Designing a minibinder against a Streptomyces SCO4402 family protein

Target, a SCO4402 family protein from Streptomyces (possibly one domain of it): MSEEEIRLPEMRAGVIAAVQALADGEYQRRVWIDRIYPTPGYFDDFTLTFNILEDAAILDDPYAAIGRTLASEGEATALSALSDRLVRIIQEVGAESPDGAFLASPSWNGVIEAARSALALMTR

Starting binder: NPPILLAKFSRSENVKEYDIYREDEDGNKEYLASVILEVDEDESKARVYVQDDEGNLELVAESDADSEEGLLIAKFKIHVALLQALKALA

Modelled complex:
């Protein structure tokens, strides 16, 4: 259903994967911090995950992405909340900080919770 | 040691770059390659390059950048190129 309504389904899949990475603290520790990758040539970190979301143009105005990569106003609202938390934590911690500094921030749990809310809507 | 991707949080519309390194046990980083997106406004093209450790550029993708949607597709192609470069270096 959602794929028939989405103009850029490959981009939507990339957004879902990035949101899933943000929603999973155990994955973040294993992959981003401990660099334990599931396959050869696999790579991920916070910077790449954030850049996928930014390059999909769903952070500044997610409502404009409805029909392109997002399926509903509910998804756009959840991603707007996630975007606000990401922008704030990057300003608080510093864009050049290592991933461990972000995970150690008191604000990081709020990022995970917002990502989980968005993921639940996008993967119904 | 697997490659380490060093990238900035980017809000630039016209240039984006991912640098790929390998880190040894002592923490020294060896540069391997870059993946670069450049938007040519004069030709309305977006181009993705892979740059090797000698500075040579290879064009690996090109698309129209004369529409908002075309530019977004081009920006997403940098991630496809990055994945392919990482697999090649693995």
């Amino acid at each position: 259903m959602s794929e028939e309504e989405i103009r850029l389904p490959e981009m939507r899949a990339g957004v879902i994967a990035a949101v899933q990475a943000l929603a999973d603290g155990e994955y973040q520790r294993r992959v981003w911090i401990d660099r334990i990758y599931p396959t050869p040539g696999y790579f991920d970190d916070f910077t790449l995950t954030f850049n996928i979301l930014e390059d999909a143009a769903i952070l500044d105005d997610p409502y404009a992405a409805i029909g392109r990569t997002l399926a509903s106003e509910g998804e756009a609202t959840a991603l707007s909340a996630l975007s606000d938390r990401l922008v704030r934590i990057i300003q608080e911690v510093g864009a050049e900080s290592p991933d461990g500094a972000f995970l150690a921030s008191p604000s990081w749990n709020g990022v995970i919770e917002a990502a989980r809310s968005a993921l639940a809507l996008m993967t119904r | 040691n697997p490659p380490i991707l060093l990238a900035k949080f980017s809000r630039s519309e016209n240039v984006k770059e991912y640098d790929i390194y390998r880190e040894d046990e002592d923490g020294n980083k060896e540069y391997l390659a870059s993946v670069i997106l450049e938007v040519d406004e004069d030709e309305s093209k977006a181009r993705v390059y892979v740059q090797d450790d000698e500075g040579n550029l290879e064009l690996v993708a090109e698309s129209d950048a004369d529409s908002e949607e075309g530019l977004l597709i081009a920006k997403f192609k940098i991630h496809v190129a990055l994945l392919q470069a990482l697999k090649a270096l693995a």

All structures here are computed, and every verdict on binding comes from a predicted interface score rather than a measurement.

1. Q: What does His79Arg, in the binder's helix, do to the starting design? A: The predicted effect is negative. His79 packs against target Asn51, Ile52 and Asp55 and hydrogen-bonds to Asp55. Arginine forms a salt bridge with Asp55 but loses Asn51, so its long side chain may fit less well than the compact ring. The starting design remains the parent sequence, the best so far.

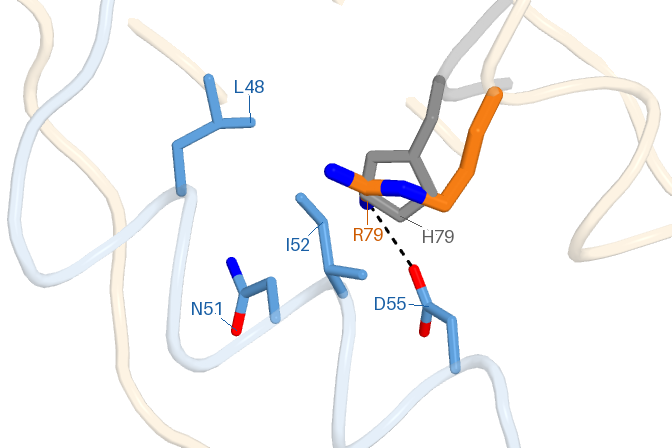
His79Arg beside target Asn51, Ile52 and Asp55, with the old side chain gray, the new one orange and target residues blue. These views use one predicted model apiece and draw its polar contacts as dashes; the text counts only contacts that most of the models share.

2. Q: How does His79Leu fare at the same helix position? A: It is far inferior by the score, and no reliable binding pose emerges. Leucine cannot hydrogen-bond to target Asp55, which suggests that hydrophobic bulk alone is insufficient here. The parent sequence stays.

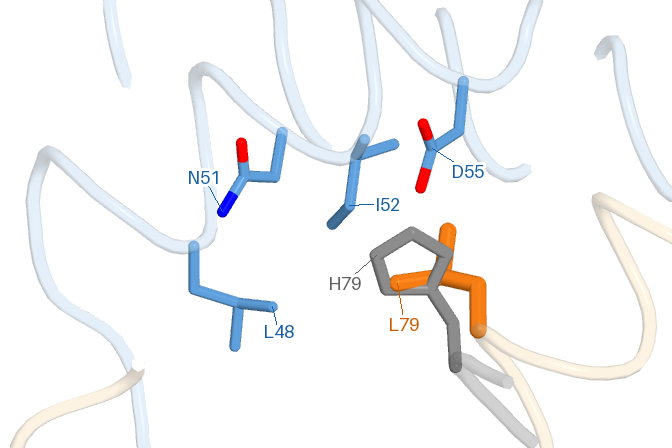
His79Leu with target Leu48, Asn51, Ile52 and Asp55.

3. Q: What follows from Pro3Trp in a binder loop, Ile4Trp in the first strand, and Ile73Val and Leu86Asn in the helix? A: The variant is predicted to diminish binding greatly and is dropped. In the parent sequence, Ile4 rests on target Arg35 and Ile73 on target Leu8, while the other two positions only graze the target. The bulky tryptophans might crowd the interface, but without a dependable pose no edit can be singled out.

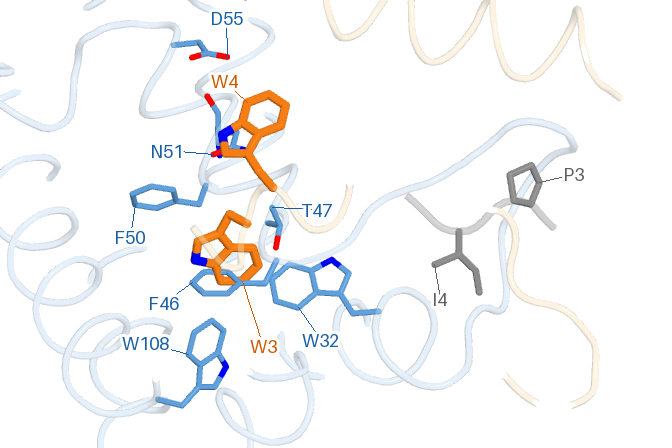
Ile4Trp and Pro3Trp laid onto the earlier design's pose, with target residues including Trp32, Phe46 and Phe50.

4. Q: What about His79Val in the helix? A: The predicted effect is strongly negative, so histidine stays. Valine keeps the contact with target Ile52 but loses Asn51 and Asp55. Together, the edits here suggest that both histidine's shape and its polarity matter.

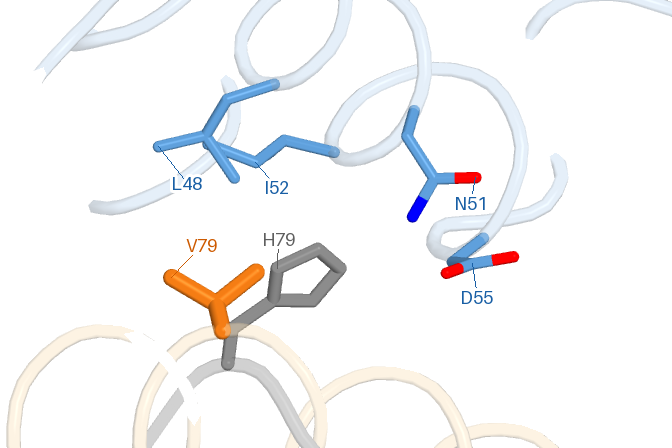
His79Val with target Leu48, Asn51, Ile52 and Asp55.

5. Q: How do Leu6Ile in the first strand, Ser67Asp in a loop, and Phe76His and Ile78Leu in the helix perform together? A: This variant is far superior by the score and becomes the parent sequence. The pose shifts, and Ile6 meets target Phe43, where leucine had no steady contact. His76 keeps phenylalanine's packing on target Met11 and adds Glu10, so a polar ring may suit this partly acidic patch. Binder Lys75 now lies against target Asp55, while Asp67 and Leu78 make no lasting contact. The credit belongs to the group.

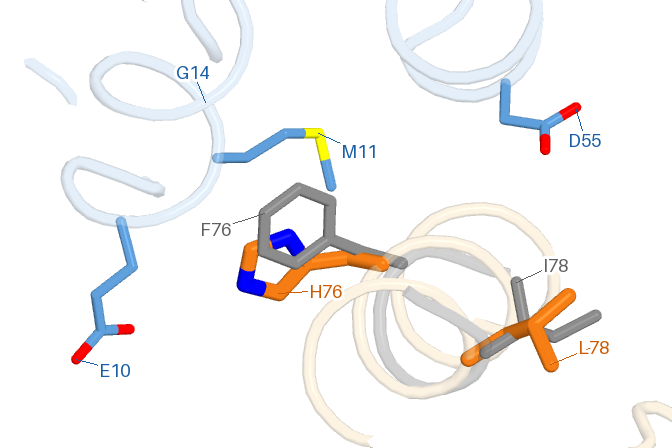
Phe76His and Ile78Leu with target Glu10, Met11, Gly14 and Asp55.

6. Q: What happens with Ile73Asn in the helix? A: It is predicted to diminish binding and is set aside. Both side chains only brush target Met11, and binder Glu68 even gains a salt bridge to target Arg68. The contacts do not explain the decline, though asparagine generally supports a helix less well.

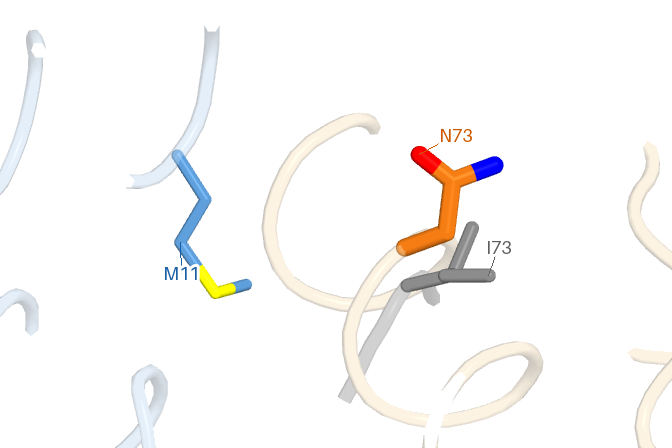
Ile73Asn near target Met11.

7. Q: What comes of Ile4Ala and Ala7Val in the first strand, Tyr18Glu in the second, and Glu69Lys in the helix? A: By the score, the variant is far inferior, and the parent sequence stands. Ala4 loses target Tyr37, while Val7 stays on Phe43. Glu18 still hydrogen-bonds to target Asn51, but gives up Leu48 and brings negative charge near Asp55. Lys69 forfeits the salt bridge to target Arg7, and the pose moves. Lost packing and mismatched charges could both contribute.

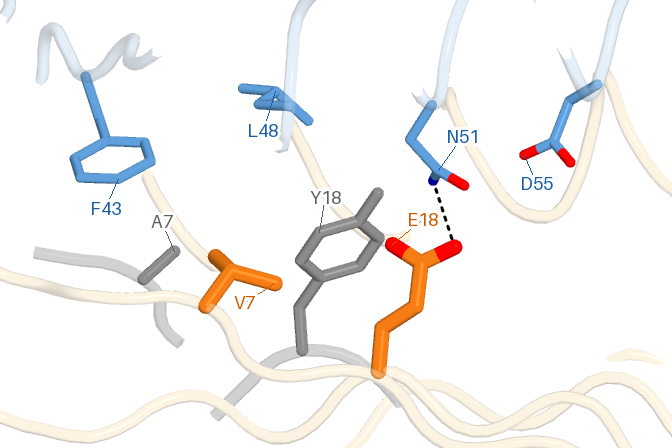
Tyr18Glu and Ala7Val with target Phe43, Leu48, Asn51 and Asp55.

8. Q: How does Lys75Arg in the helix compare? A: Its predicted effect is strongly negative, so lysine is kept. Both residues pack against target Asp55, but the pose shifts and binder Tyr18 loses its hydrogen bond to target Asn51. Arginine's broader tip may displace the binder despite preserving the charge.

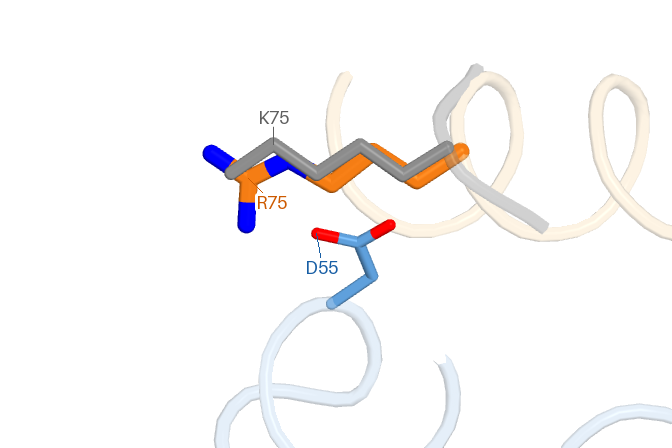
Lys75Arg beside target Asp55.

9. Q: What does the helix edit His79Leu do in the current parent sequence? A: It is again predicted to diminish binding sharply, with no credible pose, and is discarded. Histidine here touches target Asn51 and Ile52 and hydrogen-bonds to Asp55. The edits carried forward apparently cannot compensate for its loss.

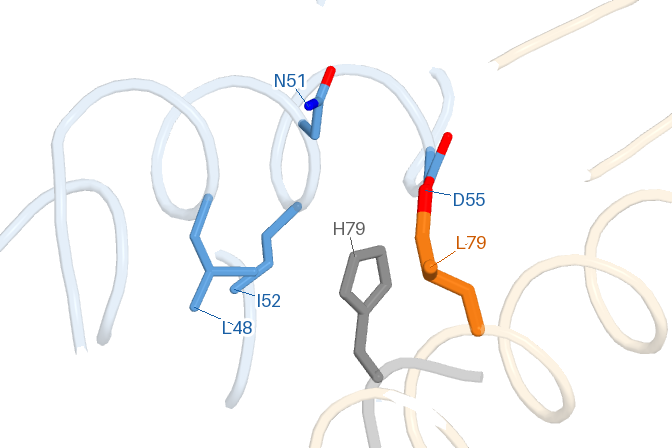
His79Leu in the current parent sequence, with target Asn51, Ile52 and Asp55.

10. Q: What results from Phe9Glu in the first strand with Leu72Met, Lys75Asp and Lys87Gln in the helix? A: The combination is far inferior by the score and is not kept. Glu9 abandons phenylalanine's packing on target Thr47 and Asn51, and Asp75 sits by the like-charged target Asp55. Met72 adds target Met11 and Gln87 settles on target Gly41, but in the altered pose binder His76 leaves target Glu10 and Met11. Repulsion and lost ring contacts are plausible causes, though neither is isolated.

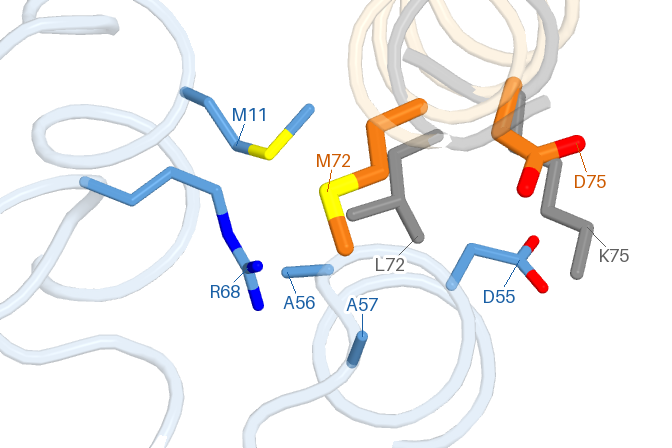
Leu72Met and Lys75Asp with target Met11, Asp55, Ala57 and Arg68.

11. Q: What is the effect of Ala7Trp in the first strand? A: The predicted effect is negative, and alanine remains. Tryptophan trades target Phe43 for Thr47 and Leu48. Binder Ile6 also loses target Phe43, and binder His79 loses target Asn51, so the large ring probably disturbs the surrounding fit.

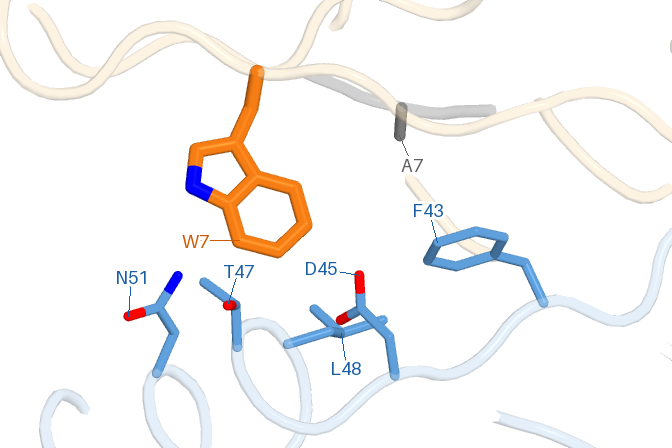
Ala7Trp with target Phe43, Thr47 and Leu48, the old binder laid onto the new pose.

12. Q: How do Ala7Ile and Phe9Ala in the first strand, Glu23Leu in the second, and Glu69Lys in the helix fare? A: The variant is probably inferior by the score, so the parent sequence holds. Ile7 keeps target Phe43, but Ala9 scarcely reaches Thr47 and Asn51. Leu23 and Lys69 lose the salt bridges to target Arg35 and Arg7, respectively. Any of these losses could contribute.

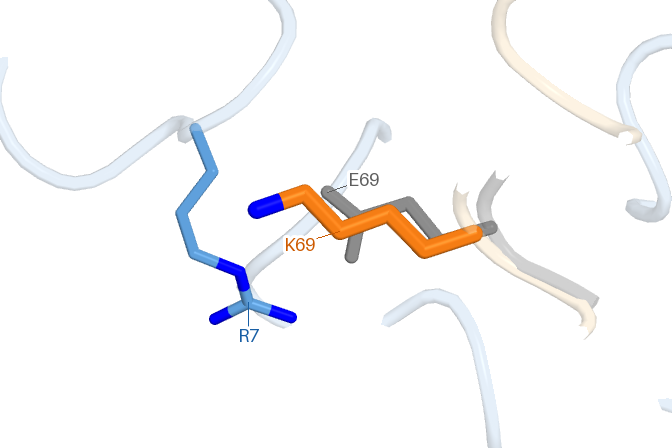
Glu69Lys near target Arg7.

13. Q: What does Lys29Gln in the third strand do? A: It is predicted to boost binding, and this variant becomes the parent sequence. Neither side chain steadily touches the target, so contacts do not account for the gain. Removing a positive charge might act indirectly.

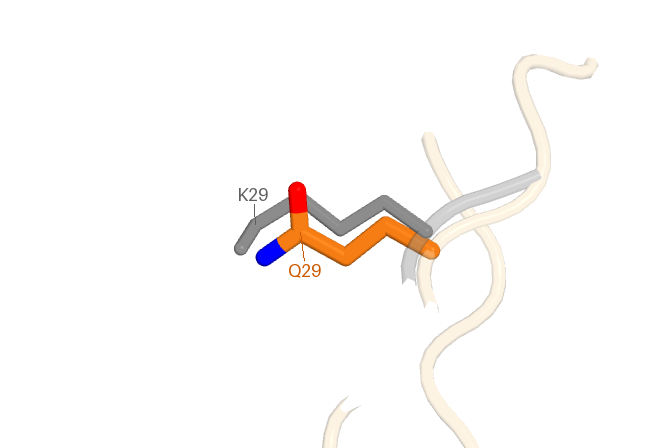
Lys29Gln, with no target residue close enough to be drawn.

14. Q: What follows from Phe9Leu and Lys16His in the strands, with His76Lys and Leu86Asp in the helix? A: The predicted effect is strongly negative, and the edits are dropped. No trustworthy pose is found. The replaced residues had packed on target Thr47 and Asn51 (Phe9), Glu10 and Met11 (His76), and Phe43 (Leu86), while Lys16 formed a salt bridge with target Asp55. Disturbing so much of the interface obscures each edit's share.

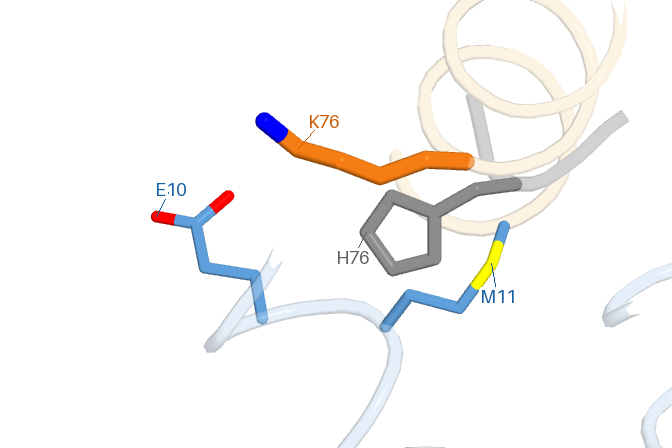
His76Lys with target Glu10 and Met11.

15. Q: How do Leu5Phe, Ile6Leu and Ala7Leu in the first strand work with His76Asn in the helix? A: They are predicted to diminish binding, leaving the parent sequence in place. Phe5 packs on target Gly41 and Leu7 retains Phe43, but Leu6 only skims Phe43 and binder Leu86 loses it. Asn76 keeps target Met11 without Glu10. Looser packing at either patch may be responsible.

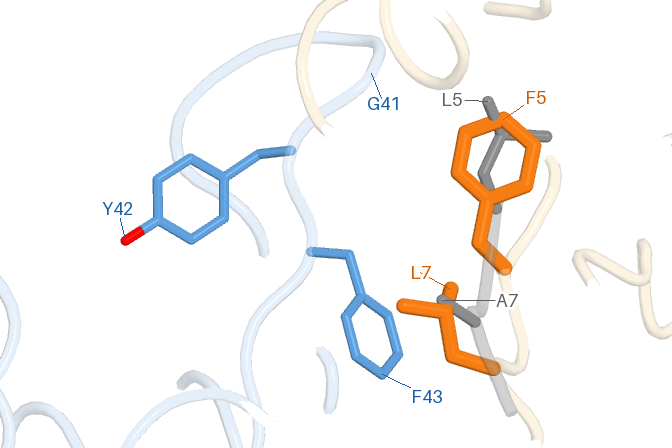
Leu5Phe and Ala7Leu with target Gly41, Tyr42 and Phe43.

16. Q: What about Tyr18Trp in the second strand? A: The predicted effect is neutral, and tyrosine stays. Tryptophan keeps target Leu48 and replaces the hydrogen bond to Asn51 with packing on Asn51 and Thr47. The wider ring seems to offset the lost bond.

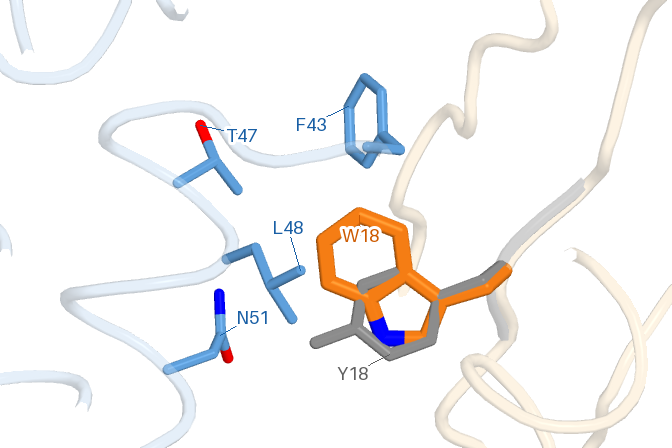
Tyr18Trp with target Phe43, Thr47, Leu48 and Asn51.

17. Q: What does Ile6Leu in the first strand do alone? A: It is about equal by the score, so isoleucine remains. Leucine packs on target Phe43 and also reaches Arg35. Either hydrophobic side chain appears to serve, suggesting that this position alone explains neither variant 5's gain nor variant 15's decline.

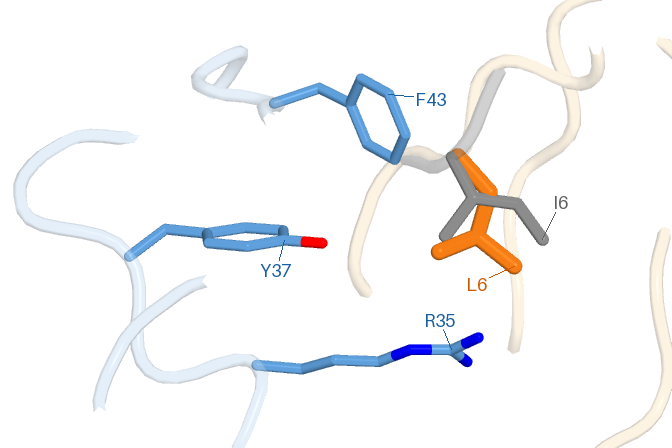
Ile6Leu with target Arg35, Tyr37 and Phe43.

The best design is variant 13, far superior to the start by the score, with a confidently predicted interface. It carries Leu6Ile, Lys29Gln, Ser67Asp, Phe76His and Ile78Leu.

Final binder: NPPILIAKFSRSENVKEYDIYREDEDGNQEYLASVILEVDEDESKARVYVQDDEGNLELVAESDADDEEGLLIAKHKLHVALLQALKALA

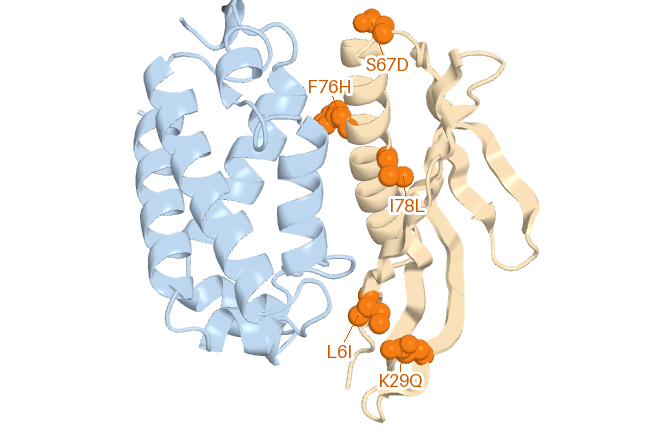
The final complex, with the target pale blue, the binder pale orange and side chains that differ from the start as orange spheres.

For this target, the predictions most clearly favor histidine at binder position 79, against target Asn51, Ile52 and Asp55, and lysine at 75, beside Asp55. They favor a small residue at binder position 7 and isoleucine or leucine at 6, both on target Phe43, and an aromatic ring at 18, on target Leu48. Binder Ile73, on target Leu8, and Gln29, away from the interface, are also preferred.

Other preferences rest on grouped edits and are less certain. They include binder His76 on target Glu10 and Met11, Phe9 on Thr47 and Asn51, Ile4 on Arg35 and Tyr37, and Leu86 on Phe43. The modelled interface also pairs binder Glu23, Glu69 and Lys16 with target Arg35, Arg7 and Asp55, respectively. The predictions argue against replacing binder His79, placing arginine at 75 or tryptophan at 7, and, more tentatively, bringing acidic side chains near target Asp55.